# Mutations in a minibinder against a TerB family protein

The target was a TerB family tellurite resistance protein from a Bacteroidota bacterium.

Target sequence: MEQKDYILREVEKIGVMLQYLLGKMMPAKSVEEKKDISEEINNELFENIGYDIRSLLKIQKKEFNEIFKYNKGFNLENIELLAELLYKISQKKLNNSKEILQKSLELYEFVNKAGKTFSFDREKQIDKIKNEL

Starting binder: QEFYYDLSEDDYFPKERLERIYEKVIKKVKDEEDKKKLEELFEEFEKNPDEETYSEFMSFLWKLSKKYRQ

Structure prediction before any mutation:
């Protein structure tokens, strides 16, 4: 019971963080939204999951099971949110955009394999990414 | 000839997920002023879902999520 409550709190925290960061990727409407948000994203990711974008890119797909097993805040929903965040970052066409896009694809495919689930939206996104590579 | 507006718009505002995380966080909030502010920000976002209302809501939601994580 107490371990389950801890895991649920970690899952909630990481989910809220990822959803917040996804909001930072929305198109700019003001001068403040024109700021480079890369530093904030890297800081929040590093503080809360122990990886920034650059270190996420170094993770090989064969390591995903082990890394996410040790990070209790990563259920499949949060892993898919991370994949979506990386996708949106890759669309800014900054440094390493193709590597970030490839990592996003690997995470979406991991969710498919690990969850043994079908999602029309996820399959559509995977196809879109494969066409962009 | 007009372009057909057929953007497959990924949901900038995933309504069901936002409601779910809002409800999980607000039940943990103990400070009545924090609770009232979060409720007001969520209501303003629901009324006028745009980038400003979303950003204000999610910024405060994330702040409260961190405050009550222990």
């Amino acid at each position: 019971m107490e371990q389950k409550d801890y895991i649920l709190r970690e899952v909630e925290k990481i989910g809220v963080m990822l959803q917040y960061l996804l909001g930072k990727m929305m198109p700019a409407k003001s001068v403040e939204e024109k700021k480079d948000i890369s530093e904030e994203i890297n800081n929040e990711l590093f503080e809360n999951i122990g990886y920034d974008i650059r270190s996420l890119l170094k993770i090989q797909k064969k390591e995903f099971n082990e890394i996410f097993k040790y990070n209790k805040g990563f259920n499949l929903e949060n892993i898919e949110l991370l994949a979506e965040l990386l996708y949106k970052i890759s669309q800014k066409k900054l440094n390493n955009s193709k590597e970030i896009l490839q990592k996003s694809l690997e995470l979406y495919e991991f969710v498919n394999k690990a969850g043994k689930t079908f999602s029309f939206d996820r399959e559509k996104q995977i196809d879109k990414i494969k066409n962009e590579l | 000839q007009e372009f057909y507006y057929d953007l497959s718009e990924d949901d900038y505002f995933p309504k069901e997920r936002l409601e779910r995380i809002y409800e999980k966080v607000i039940k943990k909030v103990k400070d009545e002023e924090d609770k009232k502010k979060l409720e007001e920000l969520f209501e303003e976002f629901e009324k006028n879902p745009d980038e400003e209302t979303y950003s204000e809501f999610m910024s405060f939601l994330w702040k409260l999520s961190k405050k009550y994580r222990q």

All structures and changes in binding were computed from modelled interfaces rather than measured.

## Candidate 1: R17K and Y54I

In this binder, R17K with Y54I was predicted to reduce binding, and no reliable complex emerged. Binder Arg17 had formed a salt bridge with target Glu77 and, like binder Tyr54, had hydrogen-bonded to target Gln19. Lysine offers fewer hydrogen-bonding options and isoleucine's side chain none, so either could have been responsible. The starting binder remained the parent sequence.

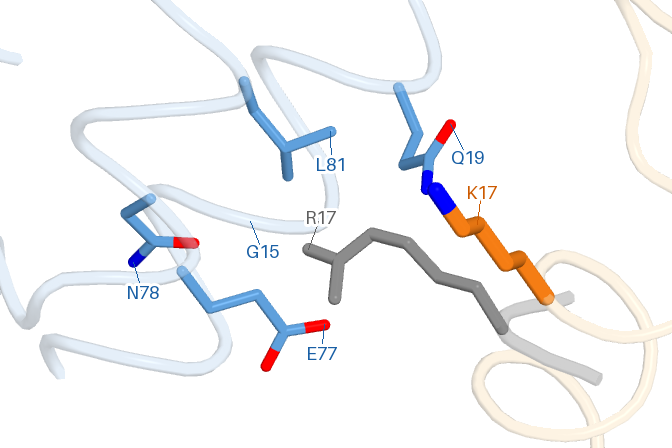
R17K near target Gln19, Glu77 and Leu81, with the old side chain gray, the new one orange and target residues blue. The close-ups each come from a single predicted structure, whose polar contacts are dashed; some don't hold up in repeat predictions, and the text doesn't count them.

## Candidate 2: R17H and W62M

The binder bearing R17H and W62M underperformed the parent sequence in the prediction and could not be placed with confidence. Histidine, shorter and mostly neutral, would poorly reproduce Arg17's salt bridge to target Glu77. Binder Trp62, in helix 4, had covered target Val16, Met17 and Tyr20 and hydrogen-bonded to Glu44. Neither mutation was kept.

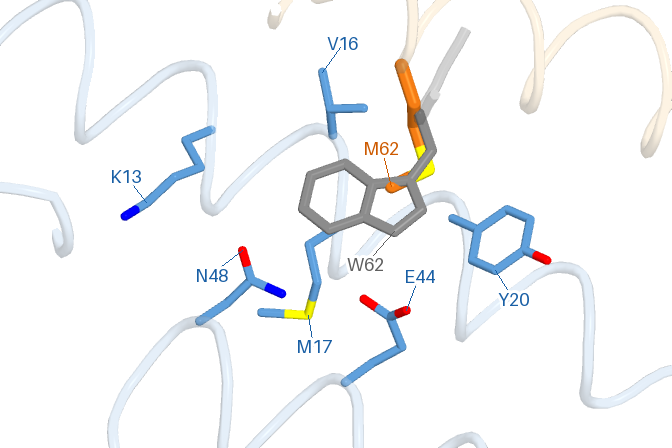
W62M beside target Val16, Met17, Tyr20 and Glu44.

## Candidate 3: S8G, E9V and K28R

In the variant with S8G, E9V and K28R, predicted recognition of the target was better. Binder loop positions 8 and 9 made no persistent contact before or after. In helix 2, Arg28 preserved lysine's salt bridge to target Glu12 and also lay against target Arg9, despite their like charges. Binder Arg17 switched its salt bridge from target Glu77 to Glu84. No mutation could be credited alone, and all three entered the parent sequence.

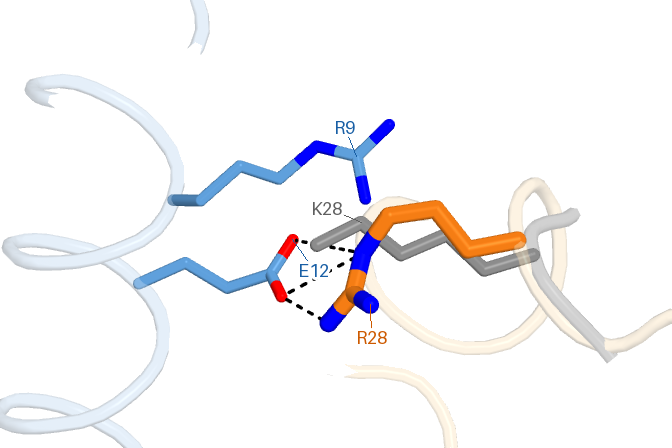
K28R beside target Arg9 and Glu12.

## Candidate 4: D10S and P14Q

For binding to the target, D10S with P14Q was predicted to be beneficial, and both were carried forward. Two previously unengaged binder positions gained hydrogen bonds, Ser10 to target Asp121 and Gln14 to target Gln19. Removing a negative charge plausibly eased the approach to Asp121. The binder also shifted, bringing Phe3 and Leu7 of helix 1 against target Met26 and Leu22, respectively.

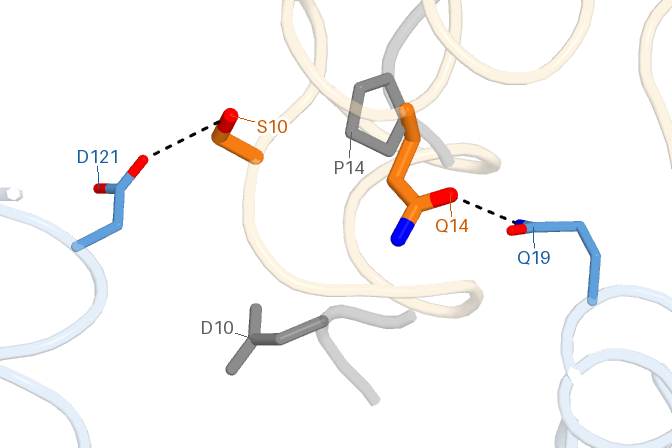
D10S and P14Q with target Asp121 and Gln19, the old binder superimposed on the new pose.

## Candidate 5: D6S and I21Y

In this binder, D6S with I21Y boosted predicted binding, and both joined the parent sequence. Binder position 6 kept its backbone hydrogen bond to target Lys88, which needed no acidic side chain. Tyr21 retained isoleucine's contacts with target Val16 and Gln19 and extended to Gly15, whose lack of a side chain may have left room for the ring.

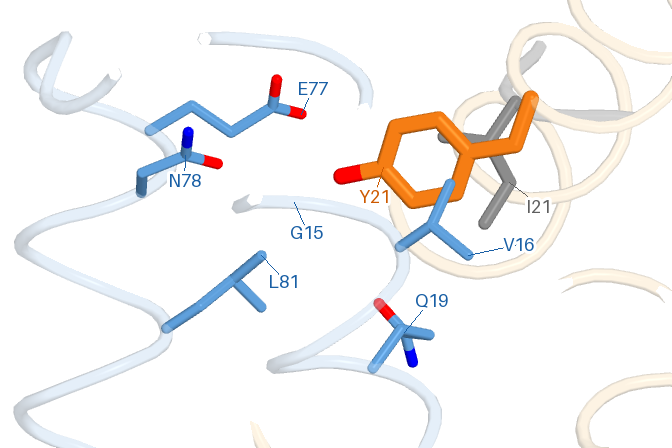
I21Y near target Gly15, Val16 and Gln19.

## Candidate 6: F3Y and L18V

The binder bearing F3Y and L18V fell far below the parent sequence in predicted binding and was discarded. Tyr3 lost phenylalanine's contact with target Met26, perhaps because a hydroxyl suited that nonpolar site poorly. The shorter Val18 only grazed target Gln19, against which leucine had rested.

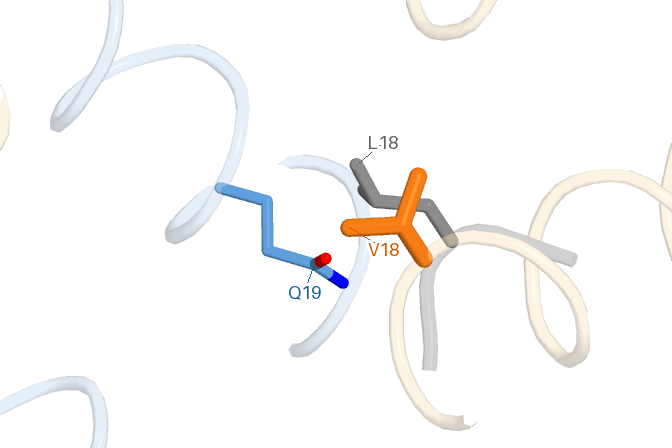
L18V beside target Gln19.

## Candidate 7: Q14L and W62N

In the variant with Q14L and W62N, predicted recognition was much poorer, with no dependable binding mode. Leucine could not supply binder Gln14's hydrogen bond to target Gln19, and a small, polar asparagine seemed ill suited to covering target Val16, Met17 and Tyr20. Both were dropped.

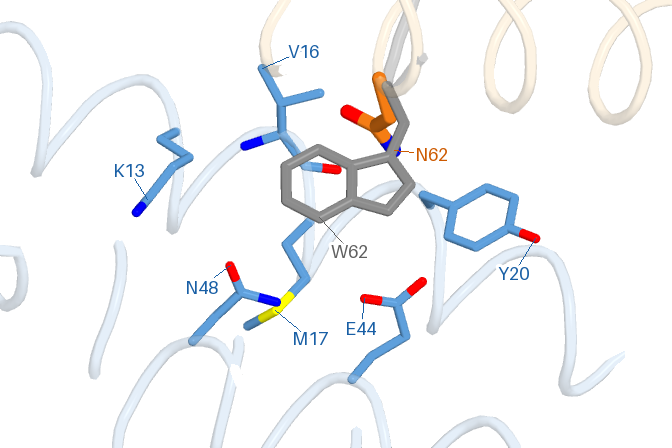
W62N near target Val16, Met17 and Tyr20, the variant superimposed on the earlier pose.

## Candidate 8: S10T and L61M

For binding, S10T with L61M was predicted to be detrimental, and the parent sequence stood. Binder Thr10 still touched target Asp121 but hydrogen-bonded to Glu84 instead, while Met61 preserved leucine's contact with target Val16. Binder Gln14 and Tyr54 each lost a hydrogen bond to target Gln19, which may have outweighed new contacts elsewhere.

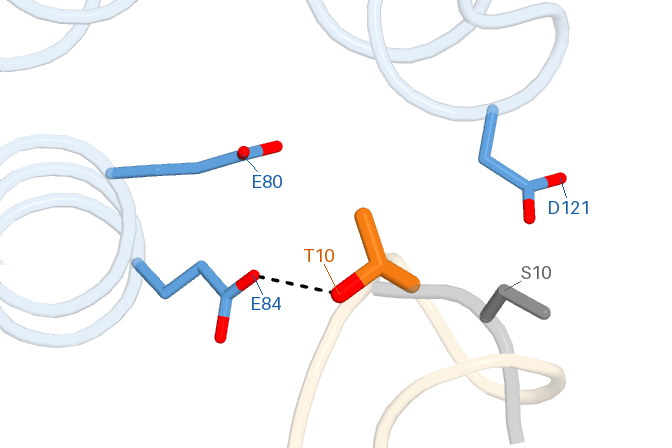
S10T near target Glu80, Glu84 and Asp121.

## Candidate 9: E51A and W62M

In this binder, E51A with W62M was predicted to boost binding, and both were carried forward. Ala51 largely gave up glutamate's contact with target Met26. Binder Met62 still covered target Val16, Met17 and Tyr20, but relinquished Lys13, Asn48 and the hydrogen bond to Glu44. These losses did not explain the gain, although binder Tyr21 newly reached target Glu12. Methionine was thus tolerated here, suggesting that candidate 2 had suffered from R17H or from its different background.

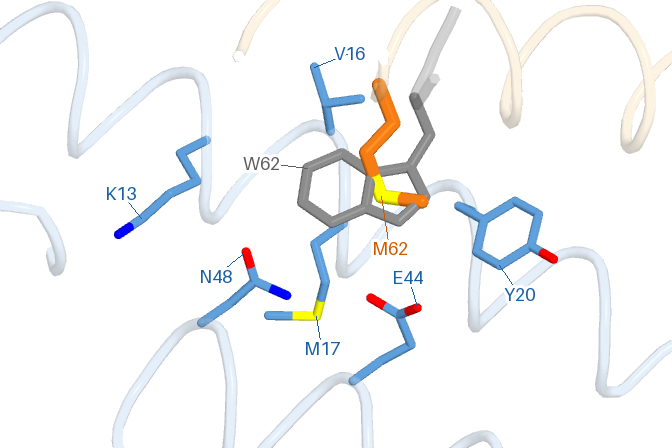
W62M with target Lys13, Val16, Met17, Tyr20, Glu44 and Asn48.

## Candidate 10: F3Y and M58F

The binder bearing F3Y and M58F was predicted to underperform the parent sequence greatly, and its placement was uncertain. Besides altering binder Phe3 at target Met26, it put a rigid ring where flexible Met58 had fitted against target Val16, Gln19 and Tyr20, possibly crowding them. It was not retained.

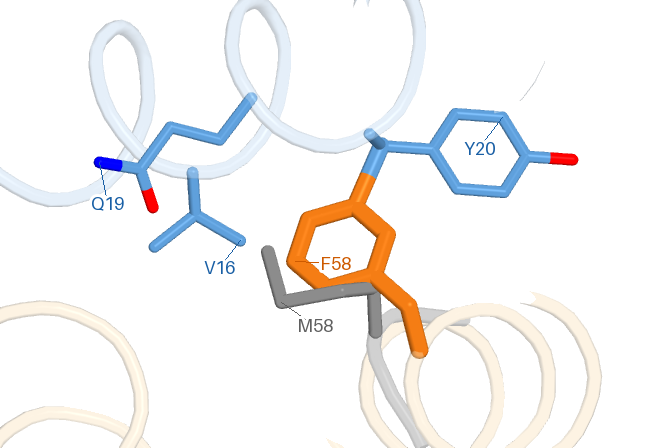
M58F beside target Val16, Gln19 and Tyr20.

## Candidate 11: F3Y and L18V

In the variant with F3Y and L18V, now made on the updated parent sequence, predicted recognition was again much poorer, and it was discarded. Binder Tyr3 scarcely reached target Met26, and Ser10 lost close contact with target Asp121. Since binder position 18 only brushed target Gln19 with either side chain, F3Y seemed the likelier cause.

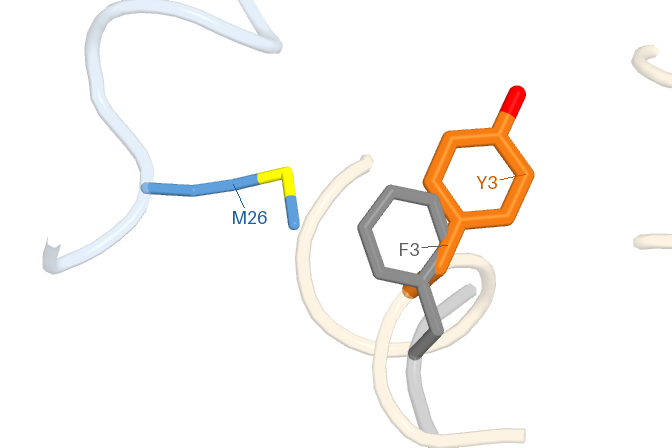
F3Y beside target Met26.

## Candidate 12: M58F and S59D

For binding, M58F with S59D was predicted to be strongly detrimental, and no credible complex was obtained. Binder Met58 and Ser59 had both lain against target Tyr20, so the pair added bulk and charge beside the same ring. Neither was kept.

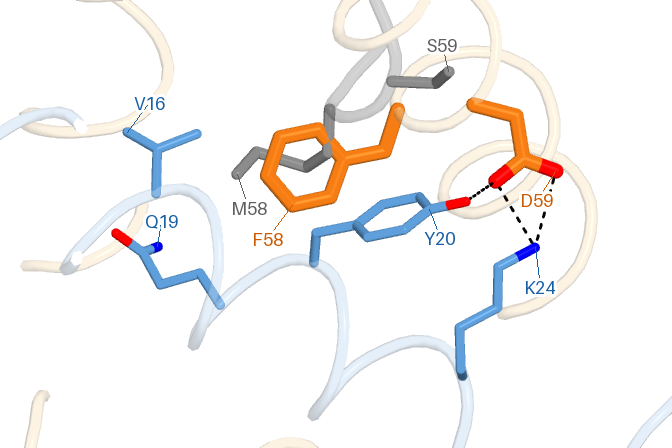
M58F and S59D near target Val16, Gln19, Tyr20 and Lys24.

## Candidate 13: L7S and S55A

In this binder, L7S with S55A sharply reduced predicted binding and was rejected. Binder Leu7 had contacted target Leu22 and Met26, whereas the small, polar serine only skimmed target Glu84. Binder Phe3 also left Met26, suggesting that helix 1 had loosened. Binder position 55 had little contact in either form.

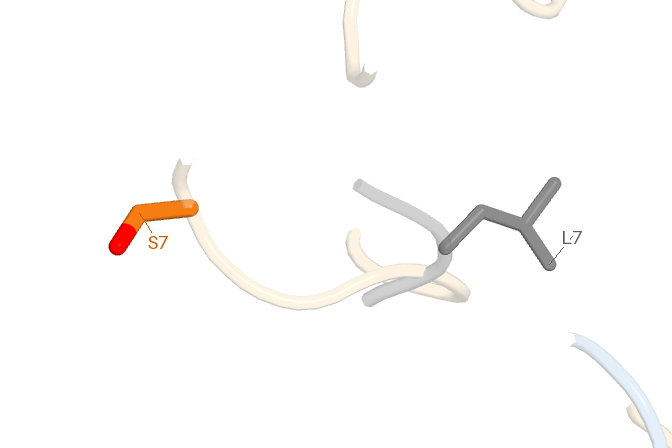
L7S, with the old binder superimposed on the new pose and no target residue close enough to be drawn.

## Candidate 14: L7S, E19K and S59D

The binder bearing L7S, E19K and S59D did far worse than the parent sequence in the prediction, without a trustworthy pose, and was set aside. Binder Glu19 had made no lasting contact. Losing Leu7's nonpolar contacts or placing a charge beside target Tyr20 offered more direct explanations.

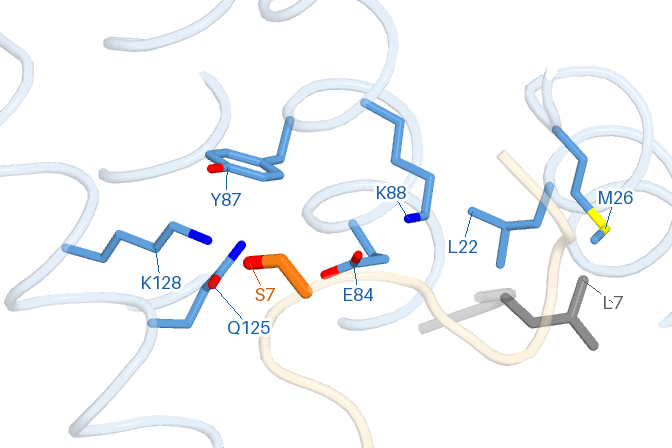
L7S near target Leu22, Met26 and Lys88, the variant superimposed on the earlier pose.

## Candidate 15: F3Y, E16K and D50N

In the variant with F3Y, E16K and D50N, predicted recognition was much poorer, and no convincing complex formed. Reversing binder Glu16's charge might have relieved repulsion from target Glu77, and binder Asp50 had been unengaged, so suspicion again fell on F3Y. None was adopted.

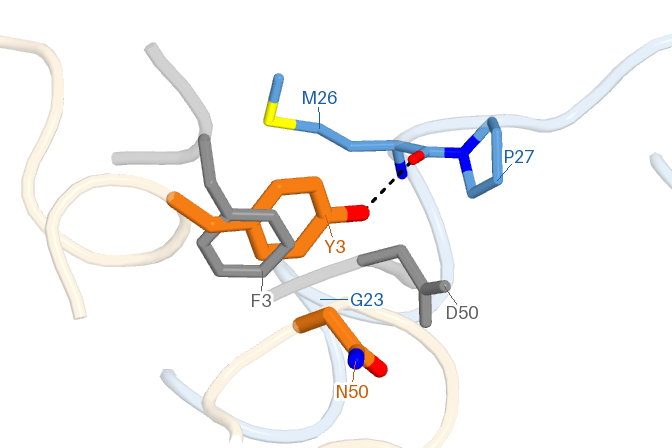
F3Y and D50N with target Gly23, Met26 and Pro27.

## Candidate 16: L7S and M58F

For binding, L7S with M58F was predicted to be highly detrimental, leaving the pose unresolved and the parent sequence unchanged. The pair altered nonpolar contacts at two sites, target Leu22 and Met26 and the surface around target Val16, and their effects could not be separated.

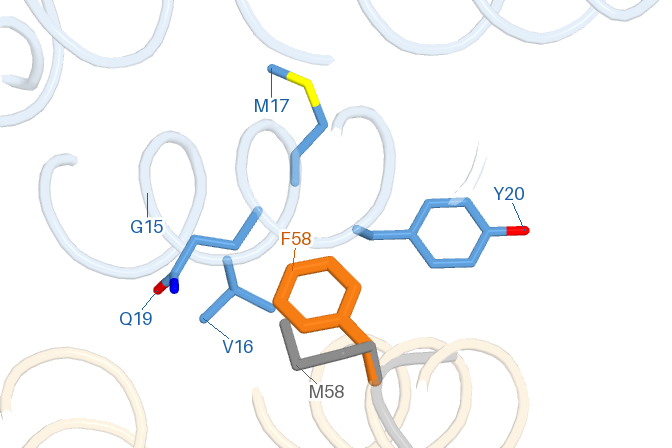
M58F near target Val16, Gln19 and Tyr20, the variant superimposed on the earlier pose.

## Candidate 17: E56K and M58F

In this binder, E56K with M58F greatly reduced predicted binding, again without a reliable complex, and was dropped. Binder Glu56 had no persistent target contact, which strengthened the inference that phenylalanine fitted poorly at position 58.

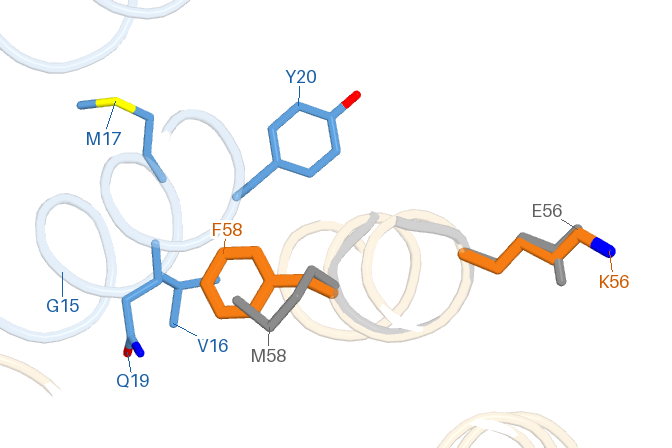
M58F and E56K with target Val16, Gln19 and Tyr20, the variant superimposed on the earlier pose.

## Candidate 18: E16K and S59D

The binder bearing E16K and S59D was predicted to underperform the parent sequence and was not kept. Binder Lys16 removed the like-charge pairing with target Glu77 but found no partner. Binder Asp59 traded contact with target Tyr20 for a salt bridge to Lys24. These apparent electrostatic gains may have been offset by lost contacts, including binder Ser10's close fit against target Asp121.

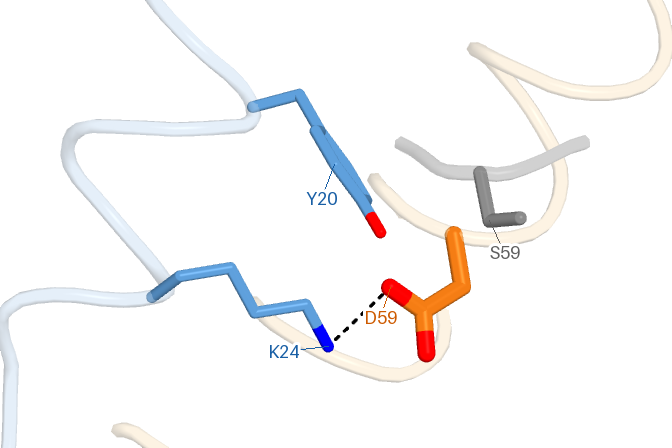
S59D beside target Tyr20 and Lys24.

## Candidate 19: F3Y and Y12E

In the variant with F3Y and Y12E, predicted recognition was much poorer, and it was discarded. Binder position 12 had no sustained contact with either side chain, while Tyr3 once more failed to hold target Met26. Every candidate containing F3Y had fared far worse, although it was never tested alone.

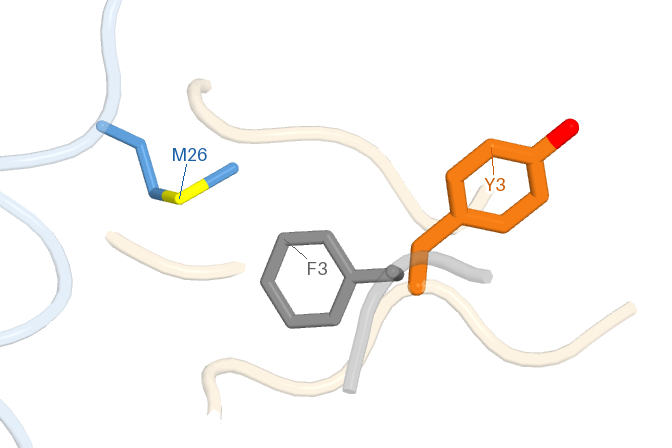
F3Y next to target Met26.

## The final design and the target's preferences

Candidate 9 was the best overall, with a confidently modelled interface and far better predicted binding than the starting binder. It carried D6S, S8G, E9V, D10S, P14Q, I21Y, K28R, E51A and W62M.

Final binder: QEFYYSLGVSDYFQKERLERYYEKVIKRVKDEEDKKKLEELFEEFEKNPDAETYSEFMSFLMKLSKKYRQ

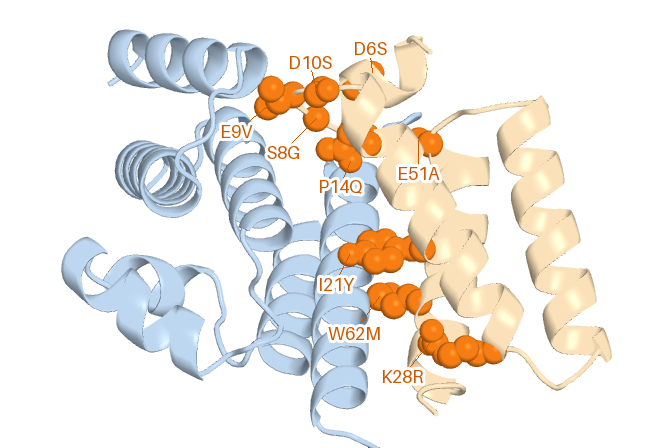
The final complex, with the target pale blue, the binder pale orange and side chains differing from the start as orange spheres.

The predictions favored nonpolar coverage of two target patches. Binder Met58, Leu61 and Met62 covered the surface formed by target Val16, Met17 and Tyr20, flanked by the rings of binder Tyr21 at target Gly15 and binder Tyr54 at target Gln19 and Gly23. Binder Phe3 and Leu7 covered the patch at target Leu22 and Met26. Around these, the favored design paired binder Arg17 and Arg20 with target Glu77, binder Arg28 with target Glu12, and a small hydrogen-bonding serine at binder position 10 with target Asp121.

Because mutations were always combined, the cautions remained inferences. The predictions argued most consistently against tyrosine at binder position 3, serine at 7 and phenylalanine at 58, and less firmly against aspartate at 59, asparagine at 62 or replacing Arg17. On balance, they favored preserving well-fitted nonpolar side chains over trading contacts for an additional salt bridge.